A proline, the second of an adjacent pair in a surface loop, is the landmark of this site on a bacterial acylphosphatase. Beside it lie a loop bearing a phenylalanine and a stretch of helical surface. The binder is a nanobody, numbered sequentially along its chain rather than by an antibody scheme. Nothing here is measured in a laboratory: every structure and every effect is a computed prediction.

The target sequence: MITRFRLHIQGKVQGVFYRKSAQIHALSLNLKGWVRNLPDGSVEAEIEGDPEACQAMIQWCRQGPPMAQIRDVAVEEIPVCGDTQFIVRK

The starting nanobody: EVQLVESGGGLVQAGESLRLSCAASGSLSNIFMTGWYRQPPGKQREGVAAIFIGDFIDYAESVKGRFAISKANAKNTVYLQMNSLRPEDTAVYYCKVDTSGASYWGQGTQVTVSS

Backbone model:
Amino acid sequence: MITRFRLHIQGKVQGVFYRKSAQIHALSLNLKGWVRNLPDGSVEAEIEGDPEACQAMIQWCRQGPPMAQIRDVAVEEIPVCGDTQFIVRK
Amino acid sequence: EVQLVESGGGLVQAGESLRLSCAASGSLSNIFMTGWYRQPPGKQREGVAAIFIGDFIDYAESVKGRFAISKANAKNTVYLQMNSLRPEDTAVYYCKVDTSGASYWGQGTQVTVSS
């Protein structure tokens, strides 16, 4: 069973290796999708894969890399898309 | 089970240096981040320095140019060289290792910098 979620991550989350850390973590969980910086200073991601792996990734996103300060992580389940990689998107 | 043991803390005067060590016992695989956090008196734990997979390194702005993180893979050990110490660096210092399945924390080592 495959699930997909959209995440909106707010806080001190840009310039702290958030996107690179997220990519590494998602790949270790065999998740697909992408992560990007938004112009308002937040980070957006979509993650797709096994439901338990998605939940683990969401919990990691609430913690973030060492220098991040997470204010909020909004999560929305969305339709599966069939991504084959996990990339950092512009 | 994996255990992380910090050492090298102590009491020093401002301007002096300390080197912290964090040795891992047991088997660790799929390591993504090894790093140091600190908890100043009465404050939340904060990130200090980290090495990510691919040897990317990040530092808190307040320690850039003064602290250096390094690792000795053959010894399963990460180091934090702390130079030009300030009273504001006073904290319990913790090492942390993140793997795909878990995060591991050390017990902490006290660093106290007097003026």
């Amino acid at each position: 069973m495959i699930t997909r979620f959209r995440l909106h991550i707010q806080g001190k989350v840009q310039g702290v290796f958030y996107r690179k850390s997220a990519q590494i973590h998602a790949l270790s969980l065999n998740l697909k999708g992408w992560v990007r910086n938004l112009p308002d200073g937040s980070v957006e991601a979509e993650i797709e894969g096994d439901p338990e792996a998605c939940q683990a990734m969401i919990q990691w996103c609430r913690q973030g890399p060492p220098m991040a300060q997470i204010r909020d992580v909004a999560v929305e389940e969305i339709p599966v898309c069939g991504d084959t990689q996990f990339i950092v998107r512009k | 089970e994996v255990q992380l043991v910090e050492s090298g803390g102590g009491l020093v005067q401002a301007g002096e240096s300390l080197r912290l060590s964090c040795a891992a016992s047991g088997s660790l695989s799929n390591i993504f981040m090894t790093g140091w956090y600190r908890q100043p008196p009465g404050k939340q734990r904060e990130g200090v320095a980290a090495i990510f997979i691919g040897d990317f390194i990040d530092y808190a702005e307040s320690v850039k140019g003064r602290f250096a993180i390094s690792k000795a893979n053959a010894k399963n050990t990460v180091y934090l060289q702390m130079n030009s110490l300030r009273p504001e660096d006073t904290a319990v210092y913790y090492c942390k290792v993140d793997t795909s399945g878990a995060s591991y924390w050390g017990q902490g080592t006290q660093v106290t910098v007097s003026s």

At the start, the binder's Met33, Tyr37, Ala50 and Phe52 gather around that proline, the target's Pro66. Phe52 also meets target Phe17 and Pro65, while binder Phe32, Phe56 and Asp58 rest on target Ile24, Phe17 and Met67, respectively. Each round makes substitutions in the running best, initially this design.

What do Phe52Thr and Ser103Glu do to predicted affinity? They leave it about unchanged, and neither is kept. In CDR2, the smaller threonine retains target Phe17 and reaches Ile24, but gives up Pro65 and Pro66. In CDR3, the glutamate grazes target Gln63, where serine has no steady contact. Binder Met33 shifts from target Pro66 to Ser21 and Pro65, and binder Phe32 loses Ile24, so gains and losses may cancel.

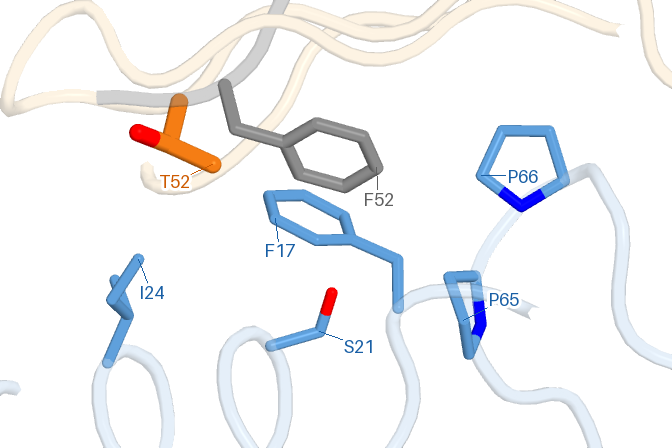
Phe52Thr near target Phe17, Ile24, Pro65 and Pro66, with the old side chain gray, the new one orange and target residues blue. The close-ups each come from a single predicted structure, whose polar contacts are dashed; only those that persist from model to model count as bonds in the text.

What is the net effect on binding of Phe32Leu with Gly101Phe? A predicted gain, and both carry forward. In CDR1, leucine keeps target Ile24 and adds His25 and Ser28. In CDR3, phenylalanine replaces a glycine with no steady contact and covers target Leu29, Glu52 and Ala56, plausibly burying hydrophobic helical surface. Hydrogen bonds also form from binder Lys96 to target Gln63, from Ser100 to Ser28, and between the backbones of Gly47 and Pro66. Neither substitution can claim the credit alone.

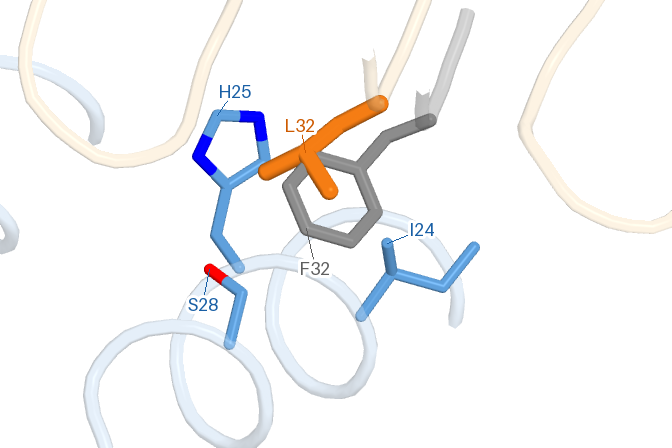
Phe32Leu beside target Ile24, His25 and Ser28.

In which direction do Leu32Gly and Asp98Lys push binding? Sharply downward, by prediction, with no reliable placement of the binder. Glycine removes the side chain lying against target Ile24, His25 and Ser28. Lysine brings length and positive charge where CDR3's aspartate skims target His25, Trp60 and Gln63. Either could be responsible.

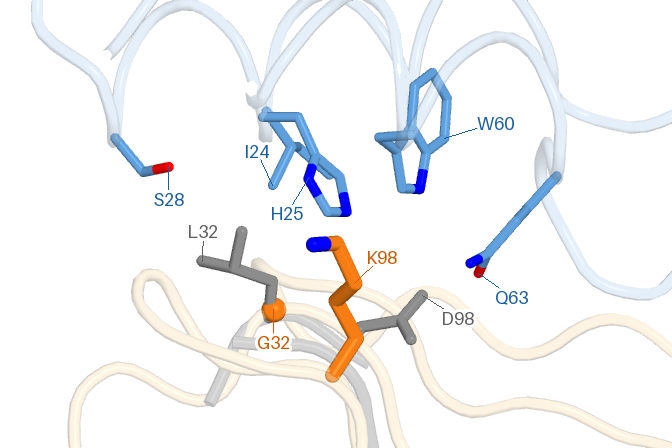
Leu32Gly and Asp98Lys laid onto the earlier pose, near target Ile24, His25, Ser28, Trp60 and Gln63.

Do Leu32Ala and Ser100Ala make a better or a worse binder? A worse one is predicted. Ala32 only brushes the target's Ile24, His25 and Ser28, which leucine covers well. Ala100 trades serine's hydrogen bond to target Ser28 for a backbone bond to His25, while lying against Ser28 and Leu29. Binder Ser103 also loses a hydrogen bond to target Gln63. Thinner packing at position 32 is a plausible cause, though not an isolated one.

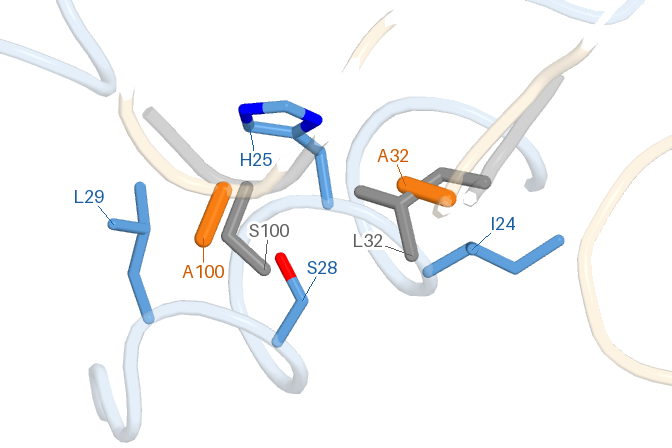
Leu32Ala and Ser100Ala against target Ile24, His25, Ser28 and Leu29.

What does Ser103Gly do to affinity? It lowers predicted affinity greatly, leaving no trustworthy complex. The serine's hydrogen bond to target Gln63 necessarily goes, but glycine also frees the backbone, so a looser CDR3 is another possible explanation.

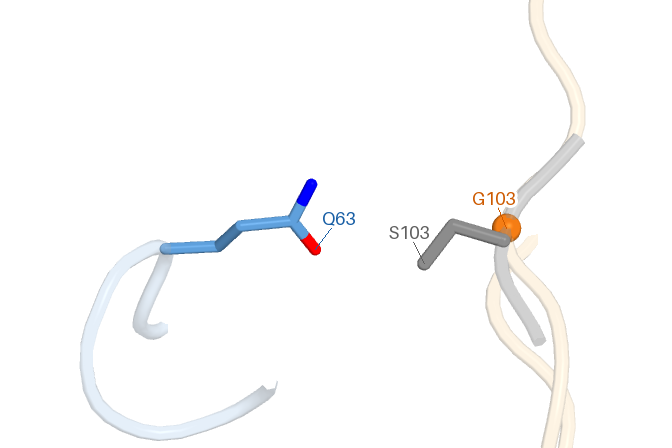
Ser103Gly near target Gln63.

What is the net effect of Ala50Phe with Ser100Leu? A large predicted loss of binding, with the binder's position uncertain. Ala50 in CDR2 sits against target Pro66, while Ser100 bonds to target Ser28 and touches Leu29. Both replacements are much bulkier, and either may overfill a close fit.

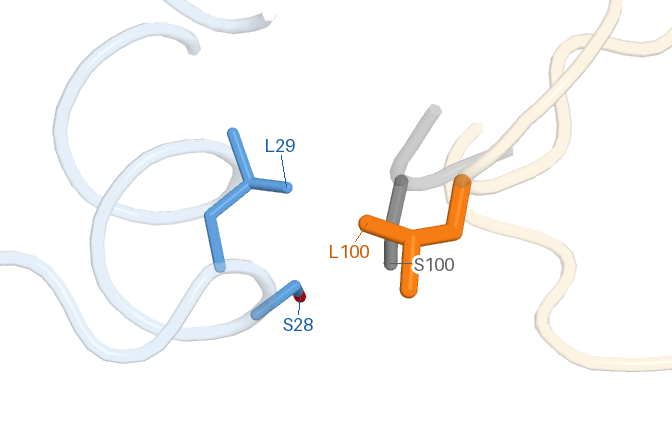
Ser100Leu beside target Ser28 and Leu29.

Which way does Phe101Asn push binding? Downward, in the prediction. The ring lies across target Leu29, Glu52 and Ala56, whereas the small, polar asparagine finds no lasting contact. The hydrogen bonds from binder Ser100 and Ser103 disappear too. This single substitution suggests that the ring both covers the patch and steadies its own loop.

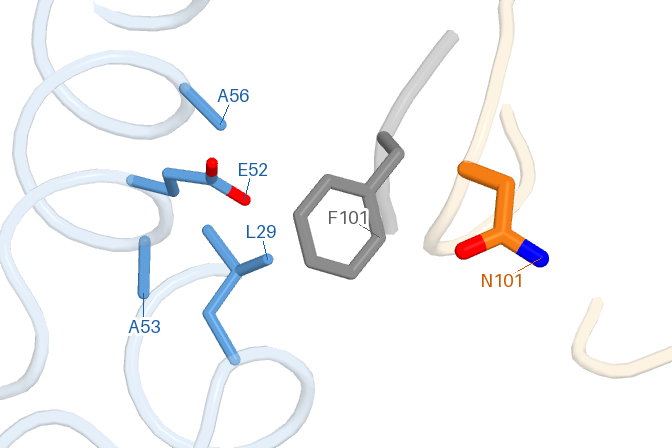
Phe101Asn facing target Leu29, Glu52, Ala53 and Ala56.

Is the binder better or worse with Asp98Glu? Neither: predicted binding stays comparable, and aspartate remains. The longer glutamate turns glancing contacts into hydrogen bonds with target His25 and Trp60, while binder Ser103 loses its bond to target Gln63. New hydrogen bonds need not pay, since polar groups must give up water to form them.

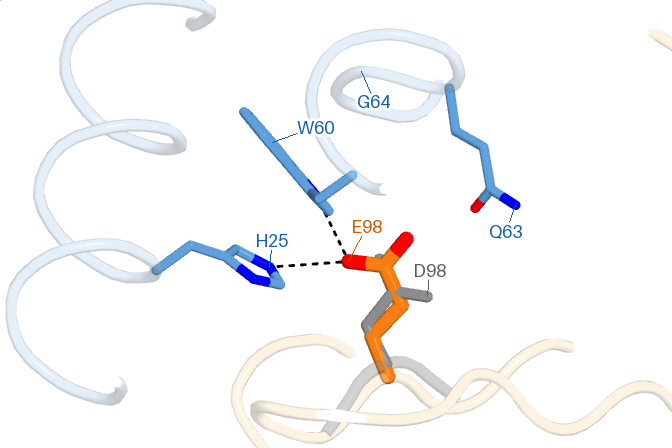
Asp98Glu among target His25, Trp60, Gln63 and Gly64.

What does Leu32Arg do to affinity? Predicted affinity falls steeply, and no dependable pose emerges. Leucine fits against target Ile24, His25 and Ser28, a partly hydrophobic helical face that probably cannot accommodate a long, charged side chain.

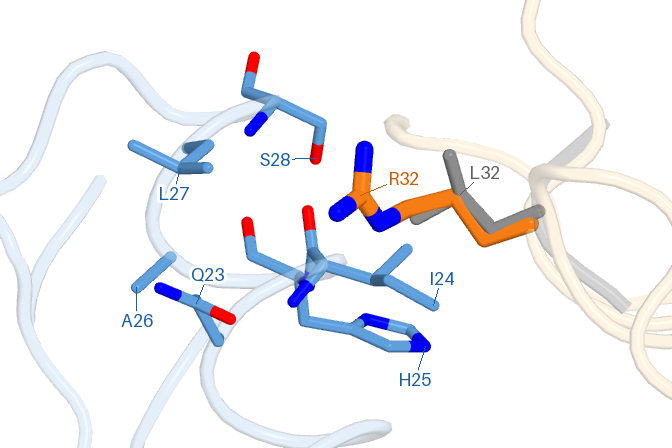
Leu32Arg laid onto the earlier pose, along target Gln23 to Ser28.

What is the net result of Leu32His with Ile53Trp? A large loss in predicted binding, without a convincing placement. Both original residues touch target Ile24, Leu32 from CDR1 and Ile53 from CDR2. Histidine adds polarity and tryptophan adds bulk around the same hydrophobic side chain, and their effects cannot be separated.

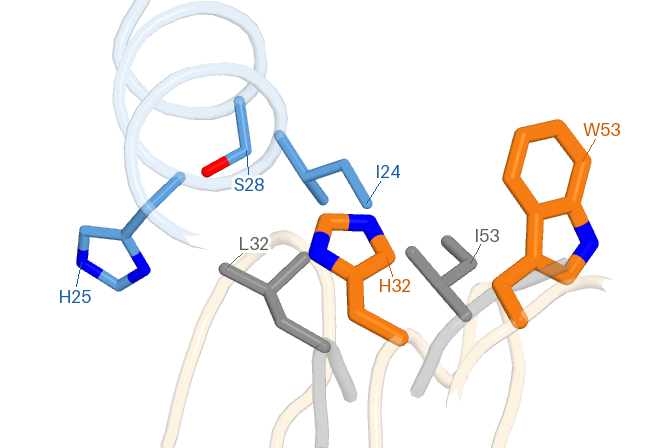
Leu32His and Ile53Trp near target Ile24, His25 and Ser28.

In which direction do Ala50Leu and Phe56Tyr move binding? Far downward, by prediction, and the docking becomes uncertain. Leucine enlarges the side chain against target Pro66, while tyrosine adds a hydroxyl to the ring that meets target Phe17. Crowding at the proline would fit the earlier Ala50Phe result, but the hydroxyl could also contribute.

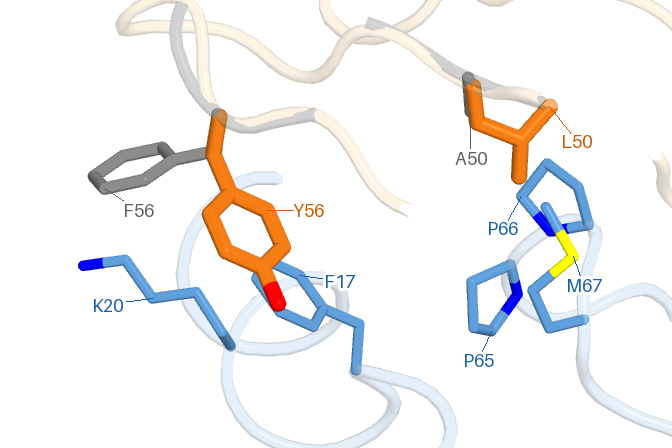
Ala50Leu and Phe56Tyr laid onto the earlier pose, near target Phe17, Lys20, Pro66 and Met67.

Does Thr99Gln give a better or a worse binder? A far better one is predicted, and it becomes the running best. Both side chains at this CDR3 position merely graze target His25. Binder Phe101 adds target Ala53, while the hydrogen bonds from binder Gly47 and Ser103 vanish. These contacts do not explain so large a gain; an effect on loop shape is possible. Ser103's bond, it appears, is dispensable.

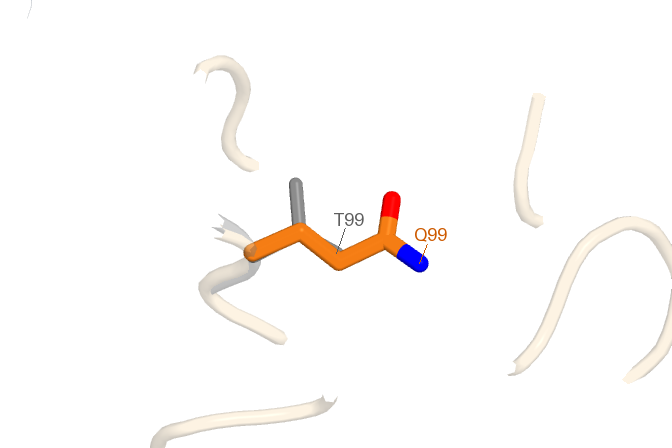
Thr99Gln, with no target residue close enough to be drawn.

What do Ser100Tyr and Phe101Trp do to affinity? They cut predicted affinity heavily. Tyrosine touches target Ser28 but loses serine's hydrogen bond there and its contact with Leu29. Tryptophan covers the same target patch as phenylalanine. Although the binder regains Gly47's backbone bond, its Leu32 and Ile53 both lose target Ile24, suggesting that the added bulk shifts it on the helix.

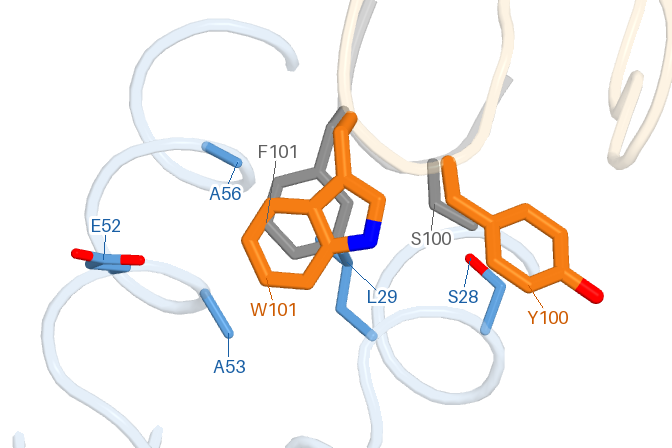
Ser100Tyr and Phe101Trp against target Ser28, Leu29, Glu52, Ala53 and Ala56.

What is the net effect of Asp58Met? Essentially none on predicted binding, so it is not adopted. The CDR2 aspartate skims target Val16, Phe17 and Met67. Methionine settles against Phe17, and the binder's framework Ala60 reaches Met67. A nonpolar side chain looks suited to these neighbours, yet brings no clear benefit here.

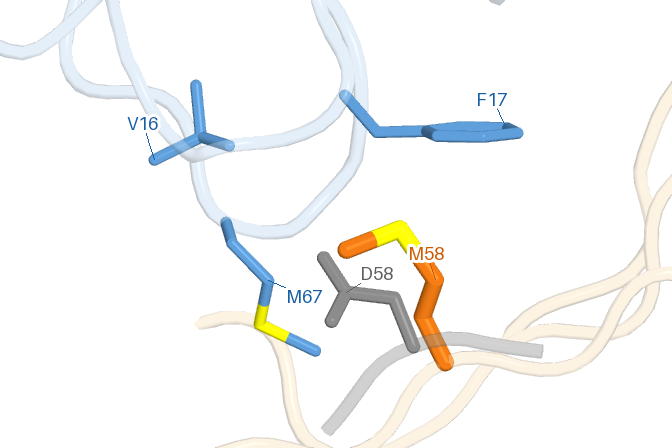
Asp58Met beside target Val16, Phe17 and Met67.

Which way do Asp58Met and Ser100Pro together push binding? Upward, by prediction, and both join the running best. Methionine now rests on target Phe17 and Met67. Proline replaces serine's bond to target Ser28 with a backbone hydrogen bond to His25, and nestles against Ser28 and Leu29. The gain comes despite binder Leu32 and Ile53 losing their packing with target Ile24, and Phe56 losing target Lys20. Since methionine alone changes little, proline seems to make the difference, at least in its company.

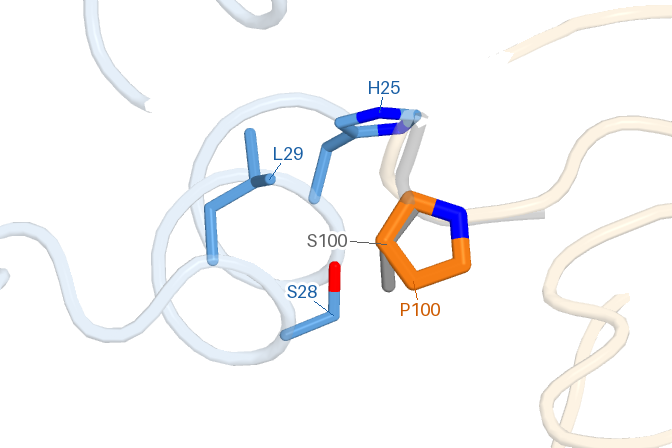
Ser100Pro against target His25, Ser28 and Leu29.

Do Ile53Phe and Phe101Val improve or worsen the binder? They are predicted to worsen it greatly. Position 53 hardly reaches target Ile24 with either side chain. Valine only brushes target Leu29 and Ala56, losing Glu52 and Ala53. Together with the asparagine result, this suggests that hydrophobicity needs sufficient reach at position 101, although Phe53 may share the blame.

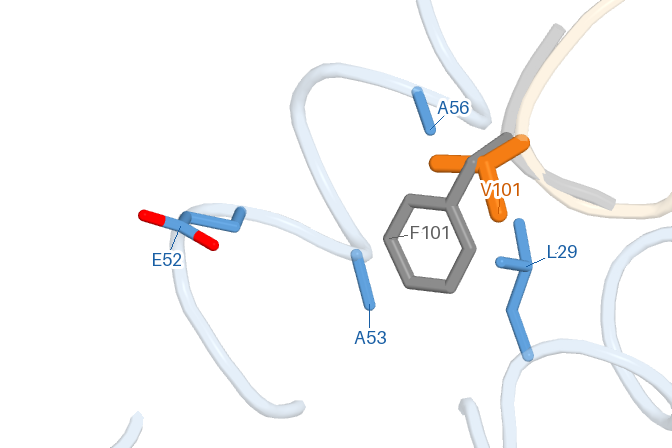
Phe101Val facing target Leu29, Glu52, Ala53 and Ala56.

What does Pro100Ala do to affinity? It lowers the predicted affinity. Alanine keeps the backbone bond to target His25 and the contacts with Ser28 and Leu29, so the contacts do not explain the drop. Proline's ring restricts the backbone and may hold CDR3 in a shape that fits the helix.

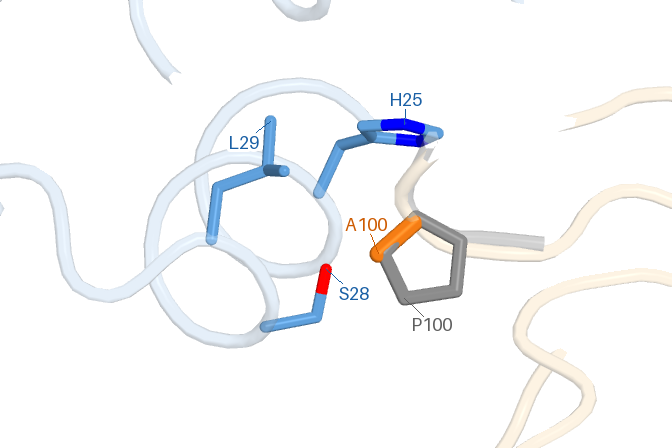
Pro100Ala beside target His25, Ser28 and Leu29.

What is the net effect of Pro100Val with Phe101Val? A large predicted loss of binding. Val100 still touches target Ser28 and Leu29 but lacks the backbone bond to His25, and Val101 again scarcely reaches Leu29 and Ala56. Binder Phe52 picks up target Ile24, apparently too little to offset the loss of both rings.

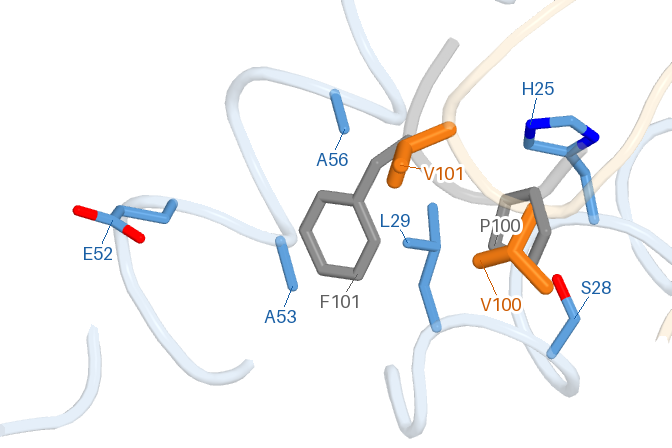
Pro100Val and Phe101Val near target His25, Ser28, Leu29, Glu52, Ala53 and Ala56.

In which direction do Ala50Leu and Phe56Glu push binding? Steeply downward, by prediction, with no credible pose. Leucine again adds bulk at target Pro66, while glutamate replaces the aromatic partner of target Phe17 with a charge. Either could disrupt the fit.

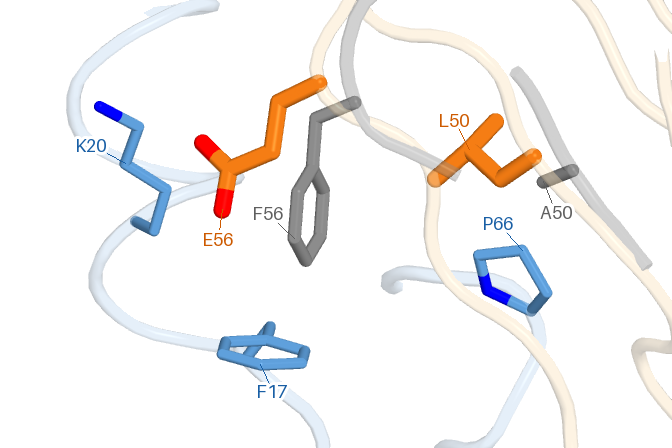
Ala50Leu and Phe56Glu near target Phe17, Lys20 and Pro66.

The best design overall carries Phe32Leu, Asp58Met, Thr99Gln, Ser100Pro and Gly101Phe. It has a confidently modelled interface and is predicted to bind far better than the start.

Its sequence: EVQLVESGGGLVQAGESLRLSCAASGSLSNILMTGWYRQPPGKQREGVAAIFIGDFIMYAESVKGRFAISKANAKNTVYLQMNSLRPEDTAVYYCKVDQPFASYWGQGTQVTVSS

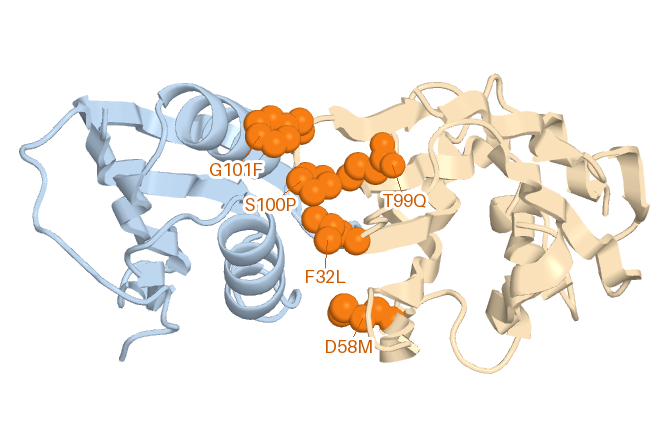
The whole final complex, with the target pale blue, the binder pale orange and side chains that differ from the start as orange spheres.

For this target, the predictions favor close, largely nonpolar packing. On the helices, they favor binder Phe101 across target Leu29, Glu52, Ala53 and Ala56, a compact, rigid Pro100 with its backbone bonded to target His25, and a medium-sized aliphatic Leu32 against target His25 and Ser28. Gln99 is strongly favored for reasons its contacts leave unclear, and Ser103 is preferred over glycine.

At the loops, the favored design surrounds target Pro66 with binder Met33, Tyr37 and a small Ala50, while Phe56 and Met58 meet target Phe17, and Met58 and Ala60 meet Met67. Hydrogen bonds from binder Gly47 to target Pro66 and from Lys96 to Gln63 complete the interface.

The predictions argue against arginine at binder position 32 and smaller side chains at 101. They also discourage shrinking position 32 or adding bulk at 50 or 100, though that evidence comes only from paired substitutions. Extra hydrogen bonds alone do not ensure a predicted gain.